User: This site sets an awkward chemical problem: a cluster of positively charged arginines sits beside a small greasy patch and an exposed strand edge. What could a 63-residue minibinder offer all three? The target is the glycosyl hydrolase 115 C-terminal domain-containing protein from a Lentisphaerota bacterium.
Target sequence: MKRLHILTIACCLGGLAAQARGVKICFEAEAATTVEAPMTVVSNGIAGASGPYLEIPEGAGNPPKVEAGKAVFTVDVPEDGTFTLWCRVWWEGECSNSFTVKIDDQPAFLFGEDATYKAWHWVKYPVARTTPPLKLTKGPHTLAFHNREDGVRLDQVLLSADRRFVPVEIETPGIRP
Starting binder, the first reference: MEMEYFKSVKAEPEGNGLYNVRAVRKDGSELYFKFKRQQESLYNVDVDDDAEWDELLDLVIAL

Folding the sequences together gives this model.
Amino acid sequence: MKRLHILTIACCLGGLAAQARGVKICFEAEAATTVEAPMTVVSNGIAGASGPYLEIPEGAGNPPKVEAGKAVFTVDVPEDGTFTLWCRVWWEGECSNSFTVKIDDQPAFLFGEDATYKAWHWVKYPVARTTPPLKLTKGPHTLAFHNREDGVRLDQVLLSADRRFVPVEIETPGIRP
Amino acid sequence: MEMEYFKSVKAEPEGNGLYNVRAVRKDGSELYFKFKRQQESLYNVDVDDDAEWDELLDLVIAL
């Protein structure tokens, strides 16, 4: 019996991790229900996006001078949870590396300000474990991305109830309960 | 910081805010994974206990 084991051992199977748990909701940026200029949809732009992506072009202006520009998503959360917001983004530079994000009537928060530029990459909110998490009830929610700095791009949006989850590359759209 | 699960954690920079991390548990077993500092994120780490995961993250952030 046990001997069998050792044969199958080696099982490099050590990865029976139940690490990936909880709800995961991923959607493409073009699924936005509202897009207001200077936020715009780009279909044949920067290579490496999962498809069409949203952008506030470099030079379009930002607050306080240009307040306009947003994208709004409606998301149906399948069960109450505490979520991390992950976005696949492309920042022009250090002065073009953020959105203002608002979920429902909750206080708006700064999203971004990391130092990866001119490359598609995933950024999360909250970053620090001491920042209050995003609590969402089962049902519909609105997730709004507002102009904070021009020169920003958004390819995918992901909500994860598993705080250990880290997205890589392009994630598959859909809801995984 | 008090270490309940780990006896050492070491990291080597890889560039672009990524680090290659080696962590040694008190029982001598070892973990190897990547850490992204700007996101405080542990990539593909094989830890299923929340308290152990929290200690590991705190140790890596503090490096």

Advisor: Acids for the arginines, nonpolar surface for the patch, and hydrogen bonds for the strand are the natural candidates. In the starting model, binder Asp50, Asp54 and Asp58 pair with target Arg129, Arg163 and Arg164, Tyr43 covers Val166 and Val168, and Gln39 bonds to the backbone of Lys124. Every structure and binding effect here is a computer prediction; none has been measured.

User: Take L42F/D58L first. Leu42, on a strand, only grazes target Arg164 and Val166, while helix residue Asp58 forms a salt bridge with Arg129.

Advisor: This variant ranks far lower, so the reference stays. Phe42 makes slight contact with Val166, and Leu58 hardly meets Arg129. A likely reason is that leucine has no charge to pair with the arginine, although the two mutations are not separated. Ser41 gains a hydrogen bond to Lys124.

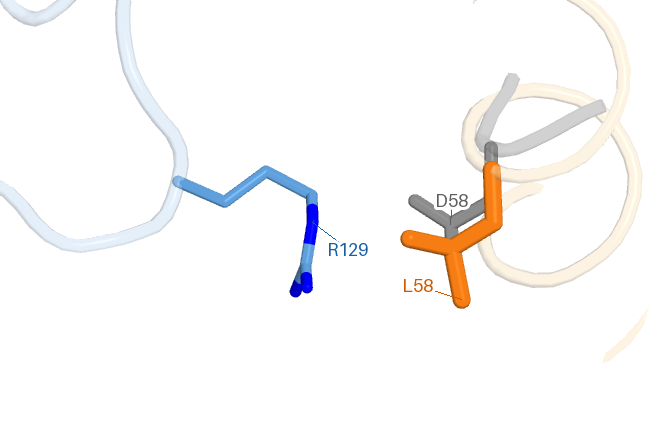
Close-up of D58L by target Arg129, with the old side chain gray, the new one orange and the target blue. Here and below, any dashes link polar atoms that lie close in one sampled model; some don't hold up in repeat predictions, and the text doesn't count them.

User: What about D46E/W53F? Asp46 is in a loop without steady target contact; Trp53, on the helix, lies against Arg163 and Arg164.

Advisor: The predicted effect is positive, and this variant becomes the new reference. Phe53 covers the same two arginines, and Glu46 still touches nothing steadily. Ser41 now hydrogen-bonds to Lys124, and Asp49 does so to Arg164 through its backbone. Those bonds may help, but the contacts don't show which mutation matters.

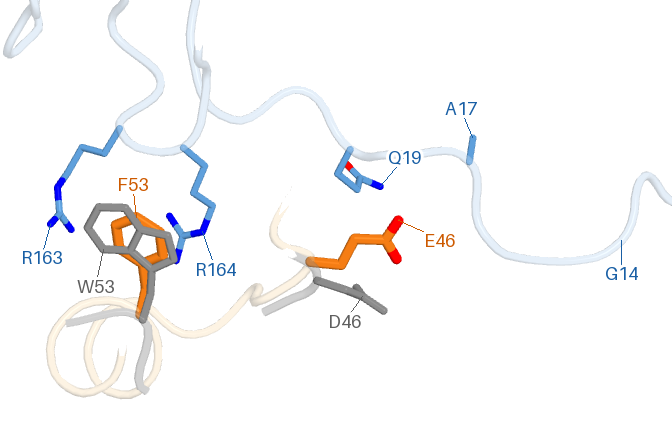
Close-up of W53F and D46E, with target Gly14, Ala17, Gln19, Arg163 and Arg164.

User: Now Y43Q/D48S. Strand residue Tyr43 rests on target Val166 and Val168. Loop residue Asp48 has a salt bridge with Arg21 and a backbone hydrogen bond to Arg164.

Advisor: It scores below the reference, which is kept. The binder shifts on the target: Gln43 has no lasting contact, and Ser48 only brushes Arg164. Lys36 gains a hydrogen bond to Thr116 and Glu40 gains contact with Ala128, but backbone bonds from Glu40 and Asp49 disappear, as does Ser41's bond to Lys124. Polar glutamine probably suits the valines less well than tyrosine's ring.

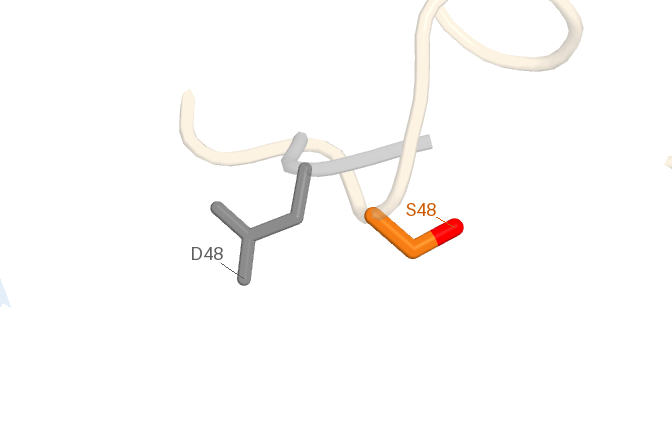
Close-up of D48S, with the old binder laid onto the new pose and no target residue near enough to draw.

User: Next, E4S/Q38N/E40Q/D48E. Glu4 touches nothing steadily. Gln38 lies on Asp114 and Ala115 and its side chain bonds to the backbone of Ala115. Glu40 covers Val127 and has a backbone bond to Lys124. Asp48 is as before.

Advisor: This variant is predicted to impair binding, and the reference stands. Asn38 touches Asp114, Ala115 and Val127 only lightly, perhaps because its side chain is shorter. Gln40 keeps its backbone bond and adds contact with Ala128. Glu48 lies against Arg21 and keeps its backbone bond to Arg164, while Ser4 stays free and Tyr43 loses Val168. The four changes can't be weighed separately.

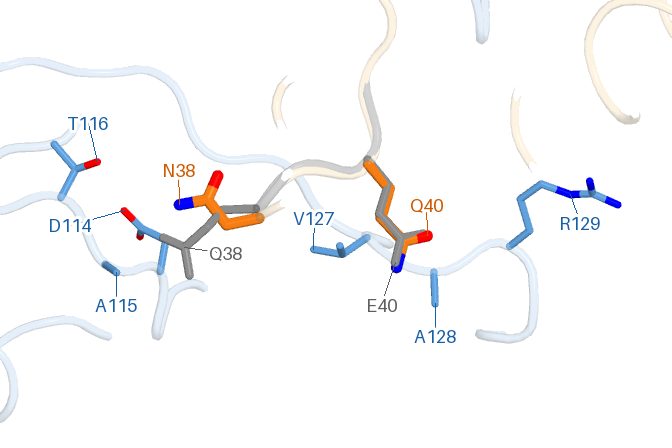
Close-up of E40Q and Q38N, with target Asp114, Ala115, Thr116, Val127, Ala128 and Arg129.

User: And Q38M/L42F/F53Y/D54Y? Gln38, Leu42 and Phe53 have the contacts already described; Asp54 lies on Arg129 and forms salt bridges with Arg129 and Arg163.

Advisor: Predicted affinity is lower, so nothing is carried forward. Met38 keeps only Asp114, Phe42 grazes Val166, and Tyr53 covers Arg164 but not Arg163. Tyr54 still lies on Arg129 without a salt bridge, as expected of a neutral side chain, and that may contribute. Backbone bonds from Glu40 and Asp49 go too, along with Asp48's salt bridge.

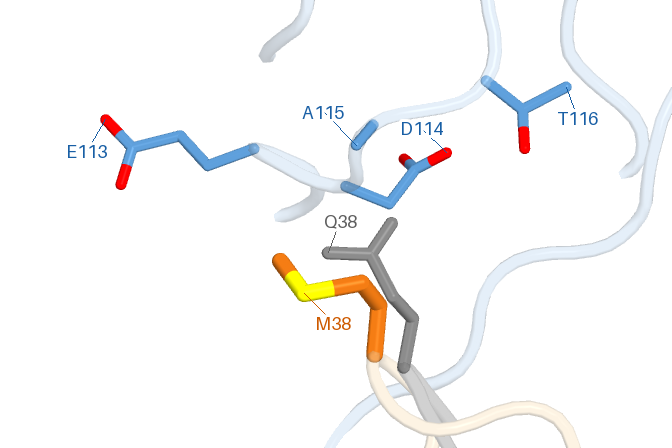
Close-up of Q38M, with target Glu113, Asp114, Ala115 and Thr116.

User: How does E40D/D48G/F53R/D54A fare? It alters the contacts with Val127, Arg21 and the arginine cluster.

Advisor: It ranks far lower, and the reference is unchanged. The model can't place this variant reliably, so no new contacts can be read. One plausible factor is Arg53, whose positive charge would face Arg163 and Arg164, but it comes with three other mutations.

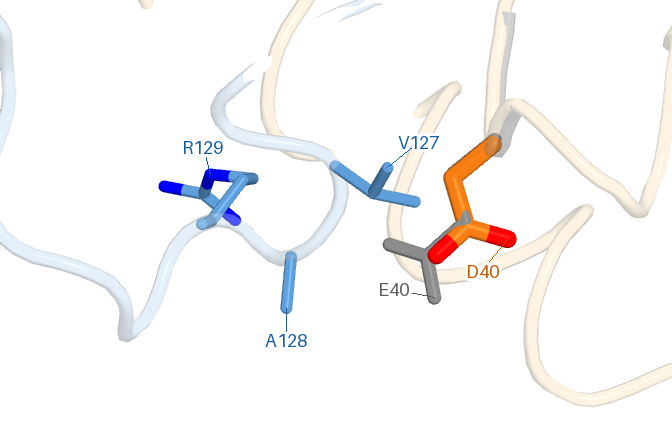
Close-up of E40D, with the variant laid onto the earlier design's pose and target Val127, Ala128 and Arg129 drawn.

User: Then N20D/Q38W. Asn20 has no steady target contact, and Gln38 has its place on Asp114 and Ala115 plus the bond to Ala115's backbone.

Advisor: This one scores below the reference, which remains. Trp38 still covers Asp114 and Ala115 but lacks that hydrogen bond, and Asp20 touches nothing steadily. Gln39 gains contact with Lys124 while losing its side-chain bond to that residue's backbone; Glu40's backbone bond and Asp48's salt bridge also go. With gains and losses mixed, the contacts don't settle the cause.

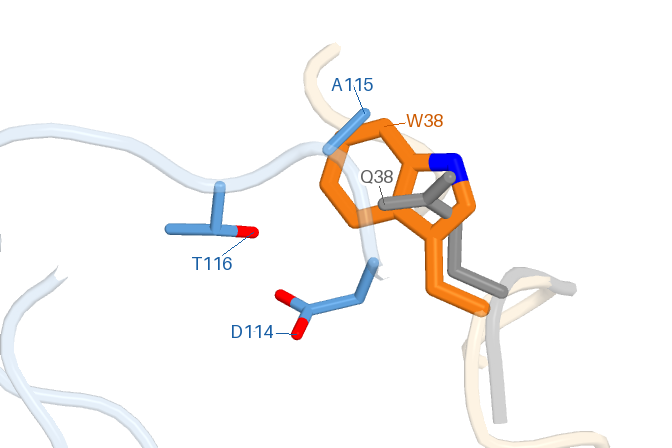
Close-up of Q38W, with target Asp114, Ala115 and Thr116.

User: Consider Y43R/V47I/D49N/D50L. Tyr43 covers the two valines, Val47 and Asp49 make backbone bonds to Arg164, and Asp50 forms a salt bridge with it.

Advisor: The predicted effect is strongly negative, and the reference holds. There is no dependable placement from which to read contacts. Leu50 cannot replace an acid's charge beside Arg164, which may be part of the problem, though the mutations are not tested apart.

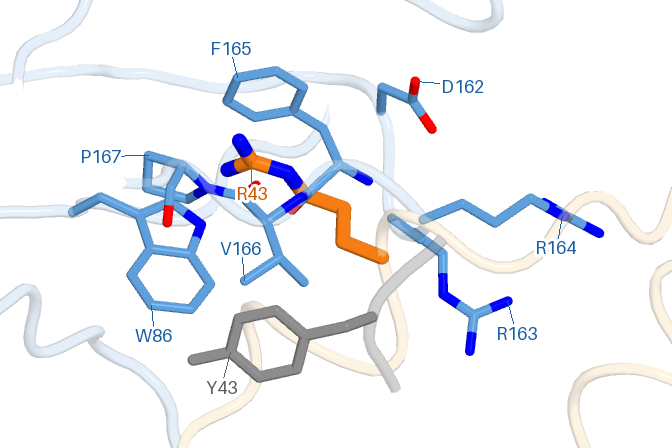
Close-up of Y43R, laid onto the earlier design's pose, with target Trp86, Asp162, Arg163, Arg164, Phe165, Val166 and Pro167.

User: What of N20D/K36N/S41A/D49T? Asn20 is free of the target, Lys36 grazes Thr116, Ser41 bonds to Lys124, and Asp49 has its backbone bond to Arg164.

Advisor: It ranks lower, leaving the reference in place. Ala41 has no polar group to bond Lys124 and only skims Trp86, Lys124 and Val166. Asp20 and Asn36 make no steady contact, and Thr49 just touches Arg164. Asp50 gains contact with Arg163, but Glu40's backbone bond and both of Asp48's interactions vanish. No single mutation can be blamed.

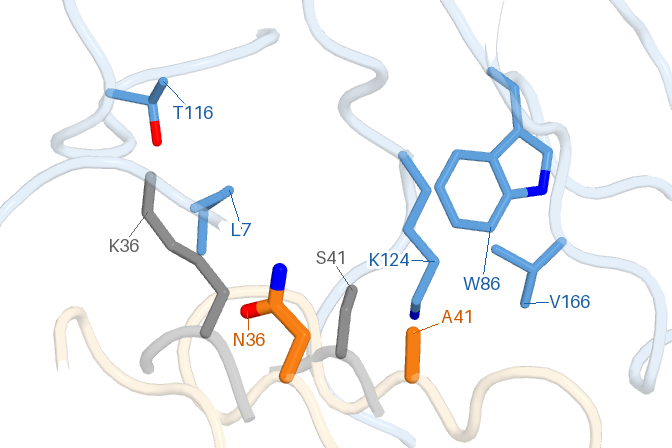
Close-up of S41A and K36N, with target Leu7, Trp86, Thr116, Lys124 and Val166.

User: Now S41F/D50N/D54Q/L57I. Ser41 bonds to Lys124, Asp50 and Asp54 pair with the arginines, and Leu57 lies on Arg129.

Advisor: Predicted affinity is far lower; the reference stays. The modelled placement is too uncertain to give contacts. The swaps at 50 and 54 remove two negative charges facing arginines, a reasonable partial explanation, but S41F and L57I may matter as well.

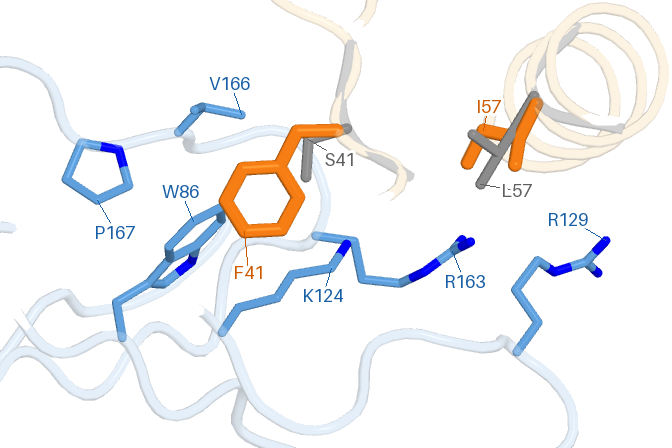
Close-up of S41F and L57I, laid onto the earlier design's pose, with target Trp86, Lys124, Arg129, Arg163, Val166 and Pro167.

User: Next is E14L/Q38W/F53W/I61V. Glu14 and Ile61 have no steady target contact, Gln38 sits at Asp114 and Ala115, and Phe53 covers Arg163 and Arg164.

Advisor: This variant is predicted to improve binding and becomes the new reference. Trp38 and Trp53 cover the same target residues as their predecessors, while Leu14 and Val61 remain without steady contact. Gln39 gains Lys124 and Glu40 gains Ala128, yet hydrogen bonds from Gln38, Gln39, Glu40 and Ser41 are lost. The contacts don't explain the gain, and Q38W ranked lower when paired with N20D, so it earns no credit alone.

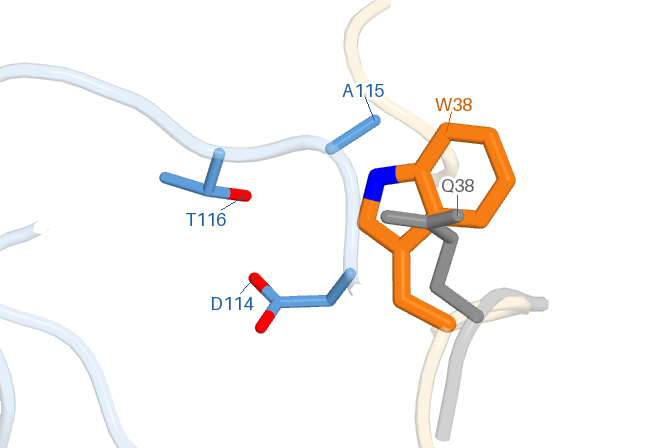
Close-up of Q38W, with target Asp114, Ala115 and Thr116.

User: From that reference, try N16F/E40R/S41R/L57F. Loop residue Asn16 bonds to Thr116, Glu40 covers Val127 and Ala128, Ser41 grazes Trp86, Lys124 and Val166, and Leu57 lies on Arg129.

Advisor: It falls far below the reference, which is retained. The prediction gives no trustworthy position for the binder. Two new arginines near positively charged Lys124 may repel it, but the effects of N16F and L57F cannot be separated out.

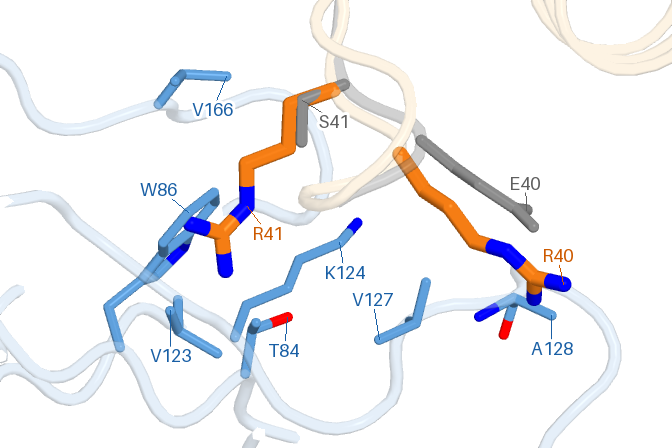
Close-up of E40R and S41R, laid onto the earlier design's pose, with target Thr84, Trp86, Val123, Lys124, Val127, Ala128 and Val166.

User: And N16D/Q39V/D48R/D54E? Asn16 bonds to Thr116. Gln39 covers Trp86, Val123 and Lys124, with a backbone bond to Lys124. Asp48 has a backbone bond to Arg164, and Asp54 pairs with Arg129 and Arg163.

Advisor: The variant ranks far lower, and the reference stands. Asp16 only skims Ala115 and Thr116; Val39 loses Val123 but keeps its backbone bond. Glu54 keeps both salt bridges. Arg48 has no steady contact, possibly because its charge repels Arg164. Val47's backbone bond and Asp50's salt bridge with Arg163 also disappear.

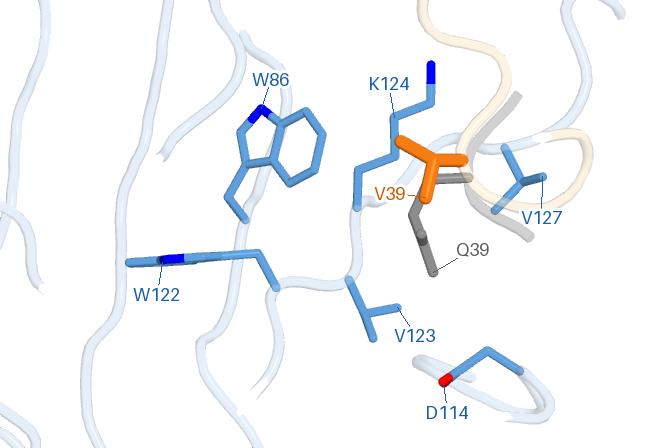
Close-up of Q39V, with target Trp86, Asp114, Trp122, Val123, Lys124 and Val127.

User: How about E40Q/L42Q/D54Y/L57F? Glu40 covers Val127 and Ala128, Leu42 grazes Arg164 and Val166, Asp54 pairs with two arginines, and Leu57 lies on Arg129.

Advisor: The predicted effect is negative, and large; the reference is kept. Contacts can't be read, since the model has no firm placement. Neutral Tyr54 cannot supply the aspartate's charge, which may contribute, but this is again a four-part change.

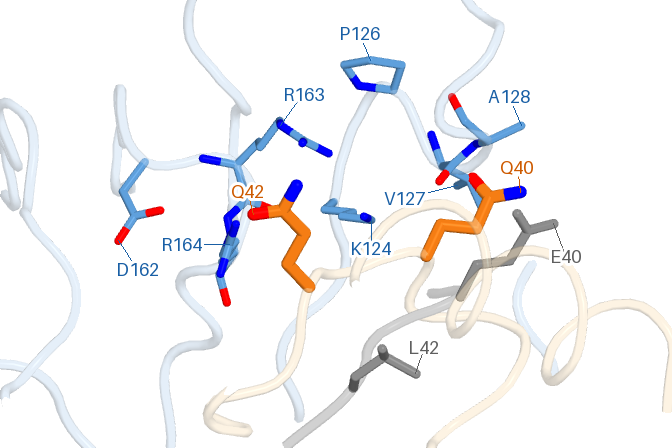
Close-up of E40Q and L42Q, laid onto the earlier design's pose, with target Lys124, Pro126, Val127, Ala128, Asp162, Arg163 and Arg164.

User: A smaller change: N16F/D50Q. Asn16 bonds to Thr116, and Asp50 now forms salt bridges with both Arg163 and Arg164.

Advisor: It scores far below the reference, which doesn't change. Phe16 has no steady contact, and Gln50 merely touches the two arginines. Losing the negative charge at 50 is a likely factor, though N16F also removes a hydrogen bond. Glu40 regains a backbone bond to Lys124, while Gln39 loses contact with Trp86 and Lys124.

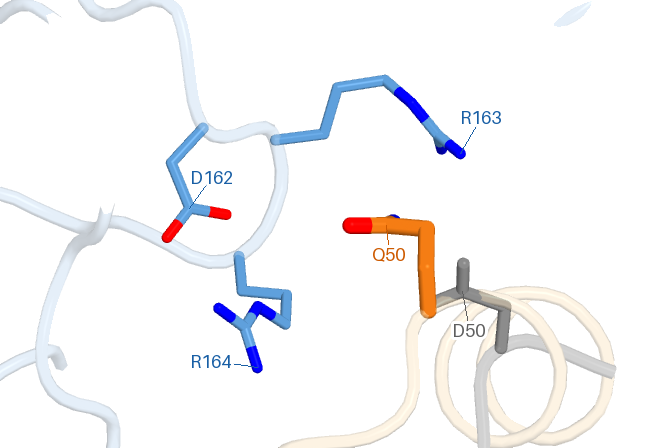
Close-up of D50Q, with target Asp162, Arg163 and Arg164.

User: Then K36I/Q39K/E46Y/D54K. Lys36 grazes Thr116, Gln39 covers the strand residues, Glu46 is free of the target, and Asp54 pairs with Arg129 and Arg163.

Advisor: This variant ranks far lower, so the reference remains. Its predicted placement is unreliable. Lys54 would set a positive charge against two arginines, a plausible cause of trouble, but not one isolated from the other mutations.

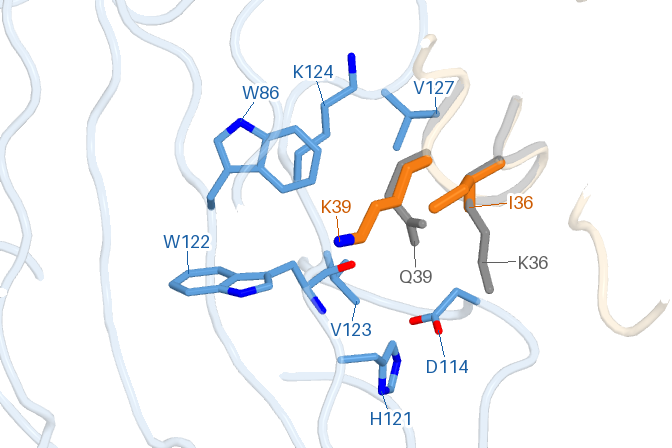
Close-up of Q39K and K36I, laid onto the earlier design's pose, with target Trp86, Asp114, His121, Trp122, Val123, Lys124 and Val127.

User: And Y43D/V47T? Tyr43 covers Val166, and Val47 has a backbone bond to Arg164.

Advisor: It is predicted to impair binding severely, and the reference is retained. Thr47 keeps the backbone bond and adds another hydrogen bond to Arg164, but Asp43 scarcely meets Val166. A small, charged side chain probably suits that nonpolar residue poorly. Trp38 loses Ala115, and Gln39 trades Trp86 and Val123 for Val127.

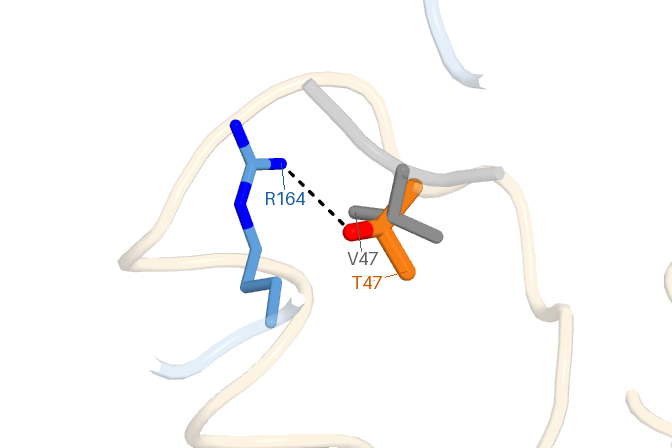
Close-up of V47T, with the old binder laid onto the new pose and target Arg164 drawn.

User: Which design is the overall best, then?

Advisor: The E14L/Q38W/F53W/I61V variant, which ranks far higher than the starting design. It differs from the start by E14L, Q38W, D46E and I61V, since position 53 has returned to tryptophan.
Final binder: MEMEYFKSVKAEPLGNGLYNVRAVRKDGSELYFKFKRWQESLYNVEVDDDAEWDELLDLVVAL

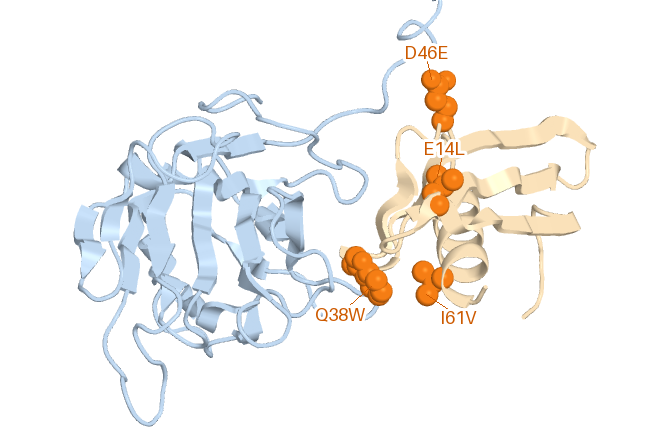
The whole final complex, with the target pale blue, the binder pale orange and the side chains that differ from the start as orange spheres.

User: So what does this target want from a binder?

Advisor: Above all, the predictions favor negative charge on the helix: Asp50, Asp54 and Asp58 facing Arg129, Arg163 and Arg164. Every variant that replaces one ranks lower, always alongside other mutations. Glutamate at 54 keeps the salt bridges, but its variant still falls far.

Beside those acids, position 53 favors a large aromatic. Tryptophan and phenylalanine both appear in successful references, so neither is a clear winner. Leu57 covers Arg129, and variants with isoleucine or phenylalanine there rank far lower.

On the strand, Tyr43 suits Val166; glutamine, arginine and aspartate all appear in lower-ranked variants. Gln39 and Glu40 serve the edge around Lys124 and Val127, where no tested substitution accompanies a gain. Asn16 is best left to bond Thr116, and the loop at 47 and 48 to make its backbone bonds to Arg164. Trp38 covers Asp114 and Ala115, but its value seems to depend on the mutations around it.

The thing to avoid is added positive charge at 40, 41, 48, 53 or 54, close to the target's own lysine and arginines. Because every variant combines mutations, these are well-supported leanings rather than proven rules for single residues.